The surface that this 68-residue minibinder covered on its target, a chromate resistance protein from a Chloroflexota bacterium, consisted largely of loops, together with parts of several helices and a strand. It offered both charged side chains and nonpolar patches.

Target sequence: MATKWVTRESVRVDRVSSSWLILSFVDPDATLLYVPTDQVLAVAEQENAIPFDIPGVEMGHHGDECAFDAILRAHGPKDDEALAGVARIVRGADTPNKDLTPESRGLNSMANGFKRMAQAGGYDDRESIRRQWYVYNALYLACGGDAANLKDPM

Starting binder sequence: MDFLELIKEIGLLDKLDEADDDSAMSFFNHNAIGEIKKYFEANGETLTEEEVQAIAQKAYAEYEKRYQ

Computed backbone of the complex, before any changes:
Amino acid sequence: MATKWVTRESVRVDRVSSSWLILSFVDPDATLLYVPTDQVLAVAEQENAIPFDIPGVEMGHHGDECAFDAILRAHGPKDDEALAGVARIVRGADTPNKDLTPESRGLNSMANGFKRMAQAGGYDDRESIRRQWYVYNALYLACGGDAANLKDPM
Amino acid sequence: MDFLELIKEIGLLDKLDEADDDSAMSFFNHNAIGEIKKYFEANGETLTEEEVQAIAQKAYAEYEKRYQ
């Protein structure tokens, strides 16, 4: 059975990168749902979906780590150094520690640009993730990943 | 319940407003569960984990509406 995942709509760095991680390395047949924040837990129960990146869930922020970290640890390939590198970059971009890696502040700046693009273009989260997909493919490869593992955008 | 007033009463509203768009969830998730528990305990209520999570989710949803 393909998995279902649900998170808050109006996606930003953590939810964009987590969507990329899920479809590229966890379950390429996954269904990803984006709903208003106060509906995430209800939809998770209704759809038997895994909630992520909302307060208090297992696939969310723990300590200084973000939801990408939790998903990678629980569902991702073990001991993947390229994904660990992407995780550090995302963590810095999505937390107050923007200088965690040299790339983190740059990714945060690009995320601000993508937010403005979506606002100006009026397109949804799926389109925003598709437009950002190649950023994460590139970061993965820059962190030493294998191009054979790349997937087409959602 | 007035969830924005709750966030203000537990001391997090100004700090959330200082956080950038991408780090607000990290800050909220780090601080809010404990502060919500304390707030309700000071008012004579001991909440279950599920109740605290539901309040936190609703509070964050109301906070986000300020910036939509």
């Amino acid at each position: 059975m393909a998995t279902k995942w649900v998170t808050r709509e109006s996606v930003r760095v953590d939810r964009v990168s987590s969507s990329w991680l899920i479809l590229s390395f966890v379950d390429p047949d996954a269904t990803l749902l984006y709903v208003p924040t106060d509906q995430v837990l209800a939809v998770a129960e209704q759809e038997n979906a895994i909630p992520f990146d909302i307060p208090g869930v297992e696939m969310g922020h723990h300590g200084d780590e973000c939801a990408f970290d939790a998903i990678l640890r629980a569902h991702g390939p073990k001991d993947d150094e390229a994904l660990a590198g992407v995780a550090r970059i995302v963590r810095g971009a999505d937390t107050p520690n923007k200088d965690l890696t040299p790339e983190s502040r740059g990714l945060n700046s690009m995320a601000n640009g993508f937010k403005r693009m979506a606002q100006a273009g009026g397109y949804d989260d799926r389109e925003s993730i598709r437009r950002q997909w190649y950023v994460y493919n590139a970061l993965y490869l820059a962190c030493g990943g294998d191009a054979a593992n790349l997937k087409d955008p959602m | 319940m007035d969830f924005l007033e709750l966030i203000k009463e537990i001391g997090l509203l100004d700090k959330l407003d200082e956080a950038d768009d991408d780090s607000a969830m990290s800050f909220f998730n780090h601080n809010a569960i404990g502060e919500i528990k304390k707030y309700f305990e000071a008012n004579g209520e001991t909440l279950t984990e599920e109740e605290v999570q539901a309040i936190a989710q609703k509070a964050y949803a109301e906070y986000e509406k300020r910036y939509q």

Every judgment of binding below rests on the computed assessment of a predicted structure, and nothing was measured.

The starting design, which served as the first running best, met the target mainly through its third and fourth helices. Around the start of the third helix, binder residue D20 formed a salt bridge with target K98, D21 with target R12 and K115, and D22 with target R12. Farther along, S23 and S26 lay against target T95, M25 and F28 touched target P55, and N29 hydrogen-bonded to the backbone of target G56 and H61. On the fourth helix, Q53 met target G56, Q57 met target L41, A61 rested on target T37 and D38, and E64 paired with target R8.

Scoring D20R with S26N suggested poorer binding to the target. The mutant could not be placed on the target with confidence, so its new contacts were unknown. Arginine at loop position 20 replaced the acidic partner of target K98 with a like charge, a plausible cost, although the larger asparagine may also have fitted poorly against target T95.

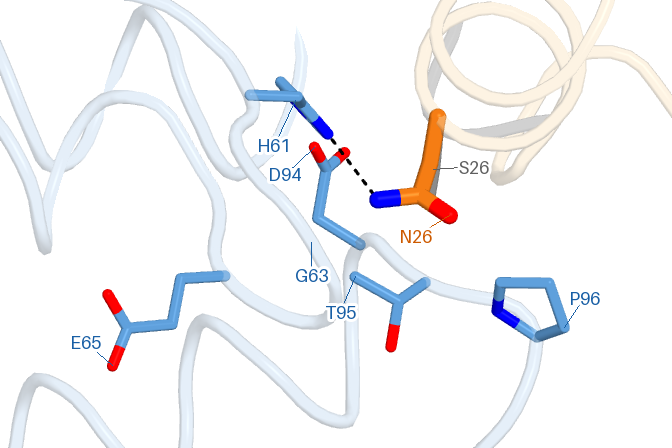
S26N is shown with the old side chain in gray, the new one in orange and the target's residues, including H61, D94 and T95, in blue. In every panel, a dashed line is a polar contact in that particular model; the text goes by what most predictions agree on, which may be fewer bonds.

After D22W and Q57F, the binder was predicted to hold on to the target more loosely than the running best did. No reliable arrangement of the complex emerged. D22 had paired with target R12 and hydrogen-bonded to target N108, and tryptophan could not supply its charge. Any effect of phenylalanine beside target L41 could not be separated from that loss.

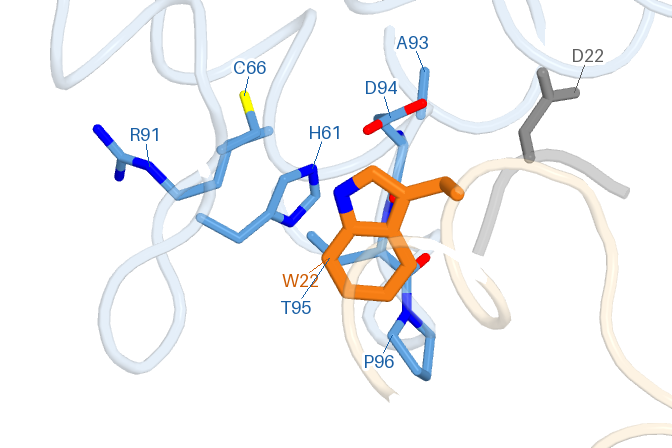
D22W is laid onto the earlier design's pose, near target A93, D94 and T95.

The D22E and S23I mutant, set against the running best, was a weaker predicted binder, and its position on the target was uncertain. Glutamate preserved the charge that had paired with target R12 but lengthened its reach, while isoleucine put a branched group where a small serine had fitted against target T95 and P96. Either increase in size might have disturbed the fit.

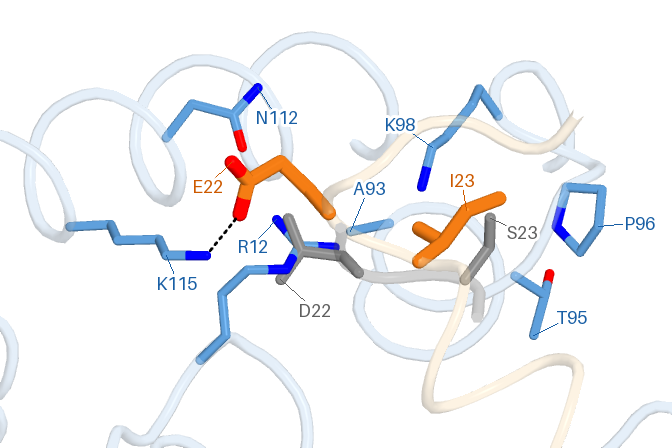
D22E and S23I appear with target R12, T95, P96 and K98.

Were the binder to take on F27I, the calculation indicated, the result would be an improvement in binding. F27, on the third helix, had made no steady contact with the target, whereas isoleucine packed against target P96, probably because its compact shape suited the proline ring. Elsewhere, S23 gained hydrogen bonds to target K98 and the target T95 backbone, and Y60 reached target R8, although N29 lost its bond to target H61. This mutant became the running best.

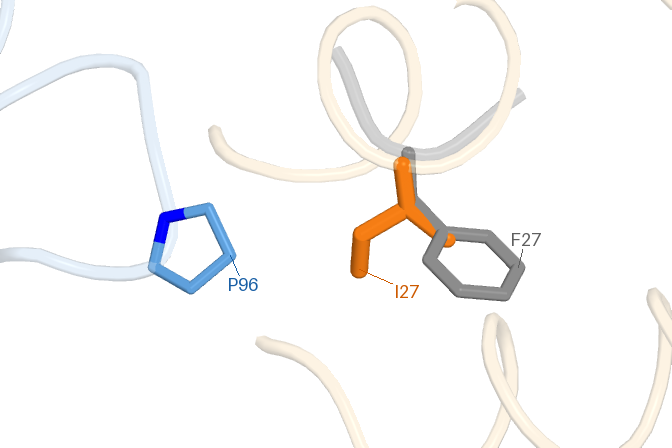
F27I is shown beside target P96.

For binding to the target, D20Y with S23A was predicted to be highly detrimental. The model gave no trustworthy complex to inspect, but both mutations removed groups that had engaged target K98: the carboxylate of D20 and the hydroxyl of S23. Alanine also could not replace the serine's hydrogen bond to the target T95 backbone, so lost polar contacts were a likely cause.

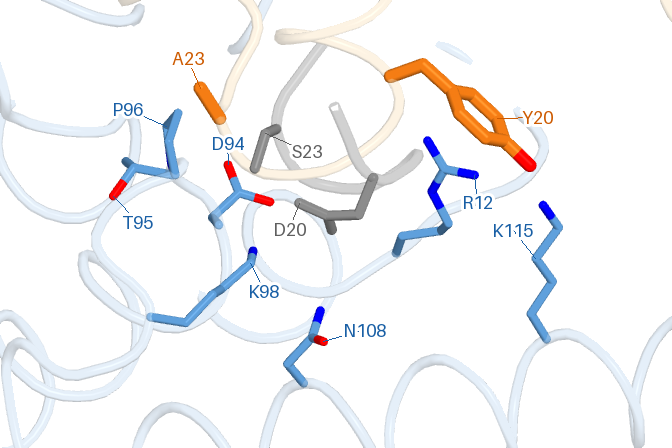
D20Y and S23A are superimposed on the earlier design's pose, with target T95, P96 and K98.

Scoring S26L with Y60N suggested much poorer binding, and no dependable pose was found. S26 had sat against target T95, and Y60, on the fourth helix, against target R8 and P55. Leucine may have crowded the first site, or asparagine may have left the second underfilled.

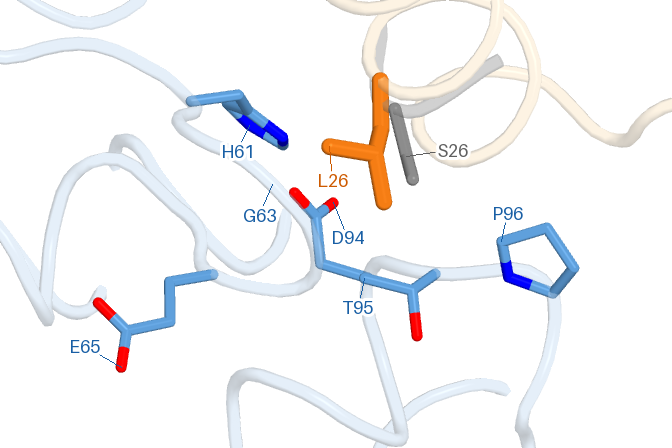
S26L appears among target H61, G63, D94, T95 and P96.

After F28G, the binder was expected to hold on to the target far more loosely than the running best did. F28 had rested on target P55, and without its ring the binder could not be placed reliably. Aromatic rings pack well on proline, and glycine also tends to destabilize helices, so this single mutation may have both removed a contact and loosened the third helix.

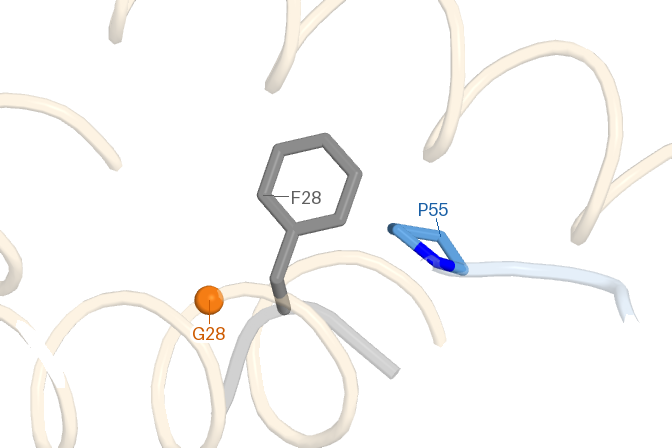
F28G is shown next to target P55.

The D20L and A61S mutant, set against the running best, was computed to be a much weaker binder. Its contacts could not be established. Leucine removed the charge that had paired with target K98, and serine added a hydroxyl where alanine had fitted against target T37 and D38. Replacing D20 had again accompanied a loss, though always alongside another mutation.

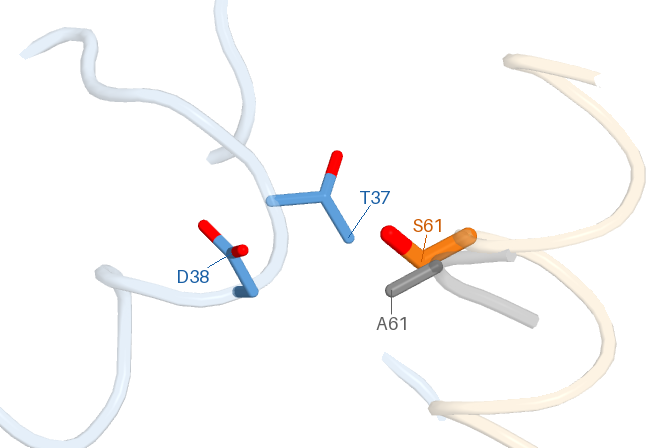
A61S is laid onto the earlier design's pose, beside target T37 and D38.

Were the binder to take on D22Y and E64D, the predicted result would be a loss of binding. Tyrosine lay against target R12, N108 and N112 and hydrogen-bonded to the last of these, but gave up the salt bridge to target R12. The shorter aspartate at position 64 kept the hydrogen bond to target T37 but no longer paired with target R8. The added packing apparently did not repay the lost charge pairs.

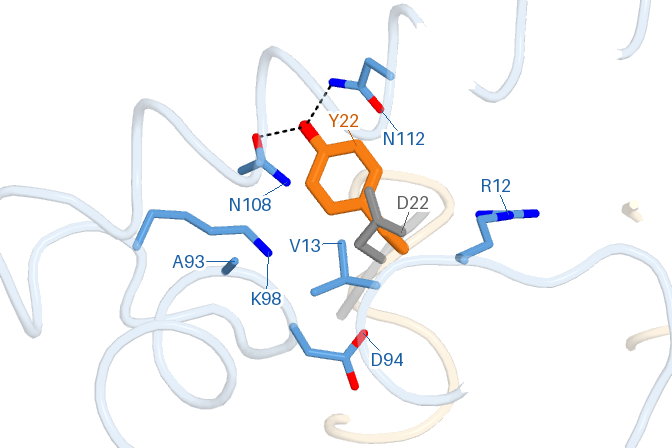
D22Y appears with target R12, D94, N108 and N112.

For binding to the target, Q53R was neutral in the calculation. Arginine lay against target G56 much as glutamine had, and its charge found no partner, while Y60 lost contact with target R8. The running best remained the design carrying F27I alone.

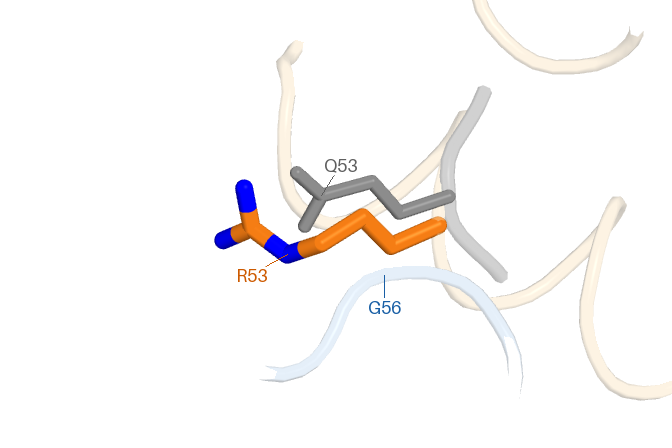
Q53R is shown beside target G56.

Scoring Q53R together with Q57V suggested much better binding. Q57 had touched target L41 and P55 and hydrogen-bonded to the latter's backbone. Valine gave up that bond and nestled against target T37, L41 and I54, a largely nonpolar patch suited to a short hydrophobic side chain. R53 now reached target L41 and bonded to the target G56 backbone, and N29 recovered its bond to target H61, although Y60 again left target R8. Because Q53R alone had been neutral, the gain pointed to Q57V, either by itself or in cooperation with the arginine. Both mutations entered the running best.

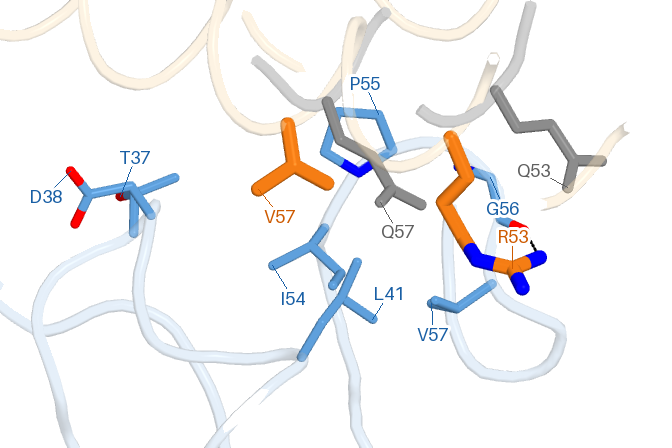
Q57V and Q53R appear with target T37, L41, I54, P55 and G56.

After I33A and Y67H, the modelled binder held on to the target about as tightly as the running best did. Alanine lost the contact of I33 with target G56, and neither residue at position 67 touched the target steadily. Binder V57 traded target L41 for target P55, and R53 lost its backbone hydrogen bond. These shifts seemed to matter little in sum, and neither mutation was kept.

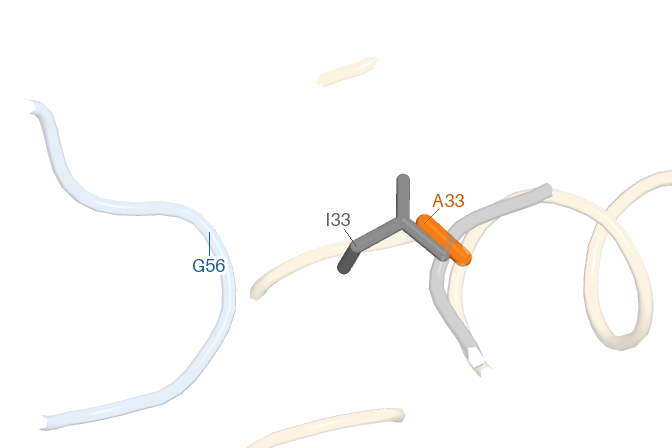
I33A is shown near target G56.

The E49K and Y67N mutant, set against the running best, was a stronger predicted binder. Neither fourth-helix position made steady contact with the target before or after, so direct contacts did not explain the gain. Elsewhere, binder K65 formed a salt bridge with target D38, while R53 lost its hydrogen bond to target G56. An indirect effect on the helix or its overall charge was possible. Both mutations were carried forward.

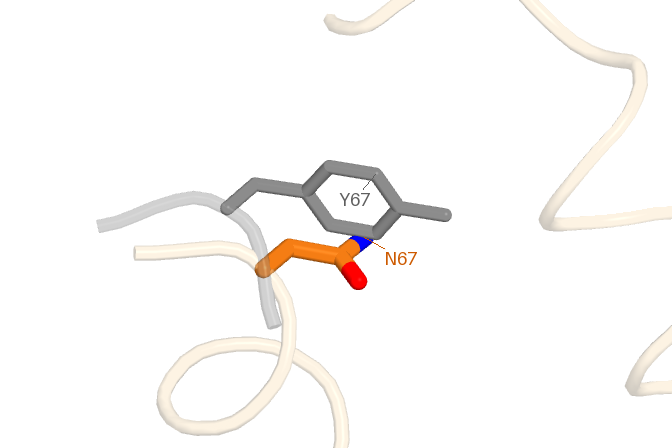
Y67N is shown with no target residue close enough to be drawn.

Were the binder to take on I27M and Y60W, the expected result would be a loss of binding. Methionine still touched target P96, and tryptophan still touched target P55. However, M25 lost target I54, H30 lost target G63, and N29 lost its bond to the target H61 backbone. The longer or bulkier replacements may have kept their own partners at the price of shifting the third helix.

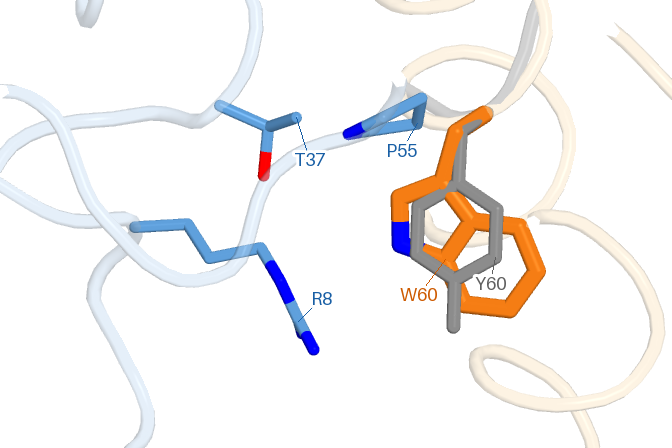
Y60W appears with target R8, T37 and P55.

For binding to the target, F28W with K65M was computed to be detrimental. Tryptophan stayed on target P55, but N29 lost its hydrogen bonds to target G56 and H61, and M25 parted from target I54, as though the larger ring had pushed the helix off the loop. Methionine also abolished the salt bridge to target D38, so either mutation could have been responsible.

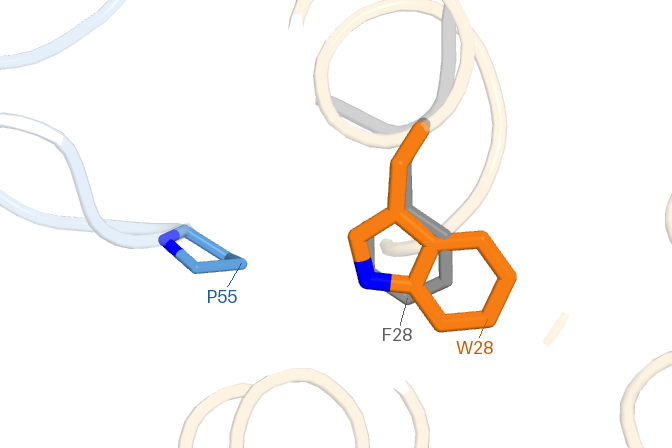
F28W is shown beside target P55.

Scoring I27Y with Y60R suggested much poorer binding. Arginine kept the contact with target P55 and added target T37 and R8, but brought its positive charge close to that of the target arginine. Tyrosine remained on target P96, while S23 lost its hold on target T95 and M25 lost target I54. Charge repulsion and a displaced third helix were both plausible causes.

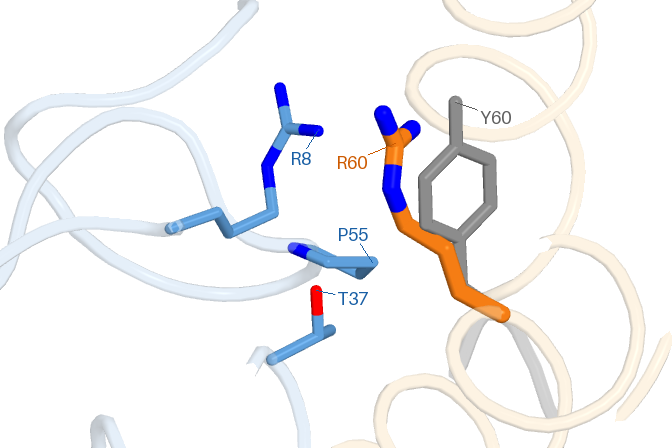
Y60R appears with target R8, T37 and P55.

After N29V and E64W, the binder was predicted to hold on to the target far more loosely than the running best did, and its placement became unreliable. A valine side chain could not reproduce the hydrogen bonds of N29 to the backbone of target G56 and H61, and tryptophan could not form the salt bridge of E64 with target R8. Each contacting helix had probably lost a polar anchor.

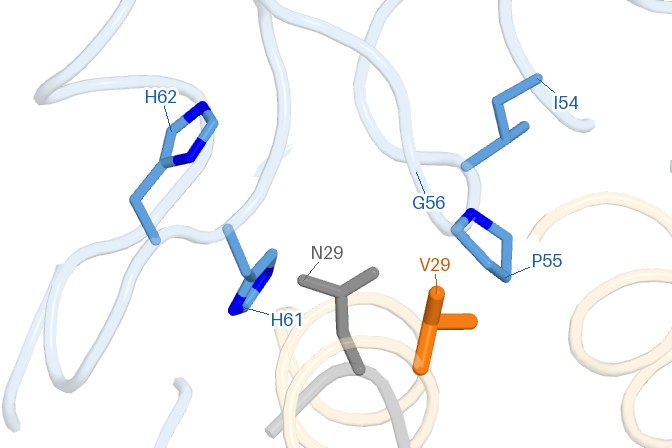
N29V is superimposed on the earlier design's pose, near target P55, G56 and H61.

The I27F and V57L mutant, set against the running best, was a weaker binder in the prediction. Restoring phenylalanine removed the contact with target P96 and the hydrogen bonds of S23 to target T95 and K98, reversing gains seen with F27I. M25 also lost target H61. Leucine kept the valine's partners and added target D38, so the contacts cast more suspicion on I27F, although they did not clear V57L.

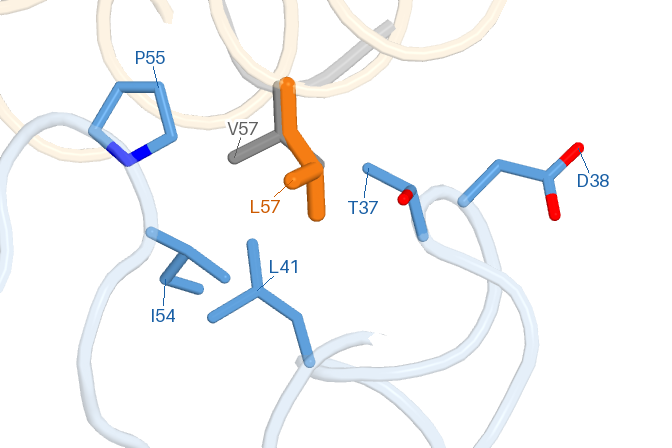
V57L is shown among target T37, D38, L41, I54 and P55.

The best design overall thus carried F27I, E49K, Q53R, Q57V and Y67N. It was predicted to bind far better than the starting design, and its interface was modelled with confidence.

Final binder sequence: MDFLELIKEIGLLDKLDEADDDSAMSIFNHNAIGEIKKYFEANGETLTKEEVRAIAVKAYAEYEKRNQ

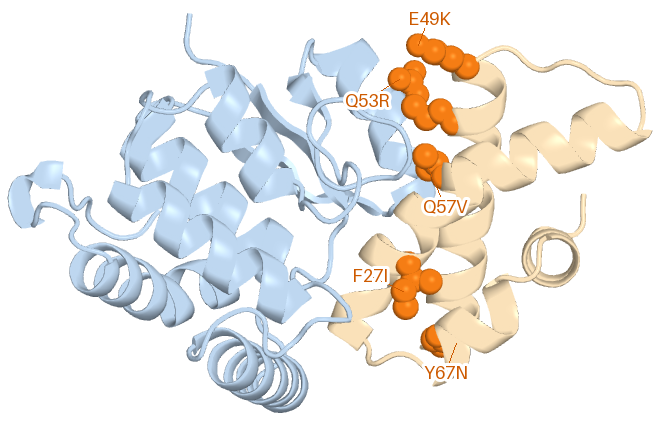
The whole final complex is shown with the target in pale blue, the binder in pale orange and the side chains that differ from the start as orange spheres.

Against this target, the predictions favored compact hydrophobic side chains on the nonpolar patches: isoleucine at binder position 27 against target P96, and valine at position 57, tested alongside R53, against target T37, L41 and I54. They favored keeping phenylalanine at position 28 on target P55, with M25 and Y60 sharing that proline. Around these contacts, the preferred design kept acids at positions 20, 21, 22 and 64 for target K98, K115, R12 and R8, respectively, and a lysine at 65 for target D38. It also retained the hydrogen bonds of S23 and N29 to the target backbone, and small residues at 26 and 61.

The predictions disfavored glycine at position 28 and, on the less certain evidence of paired mutations, breaking salt bridges, removing the polar groups of S23 or N29, placing a positive charge beside target R8, and putting larger side chains where the existing ones already fitted.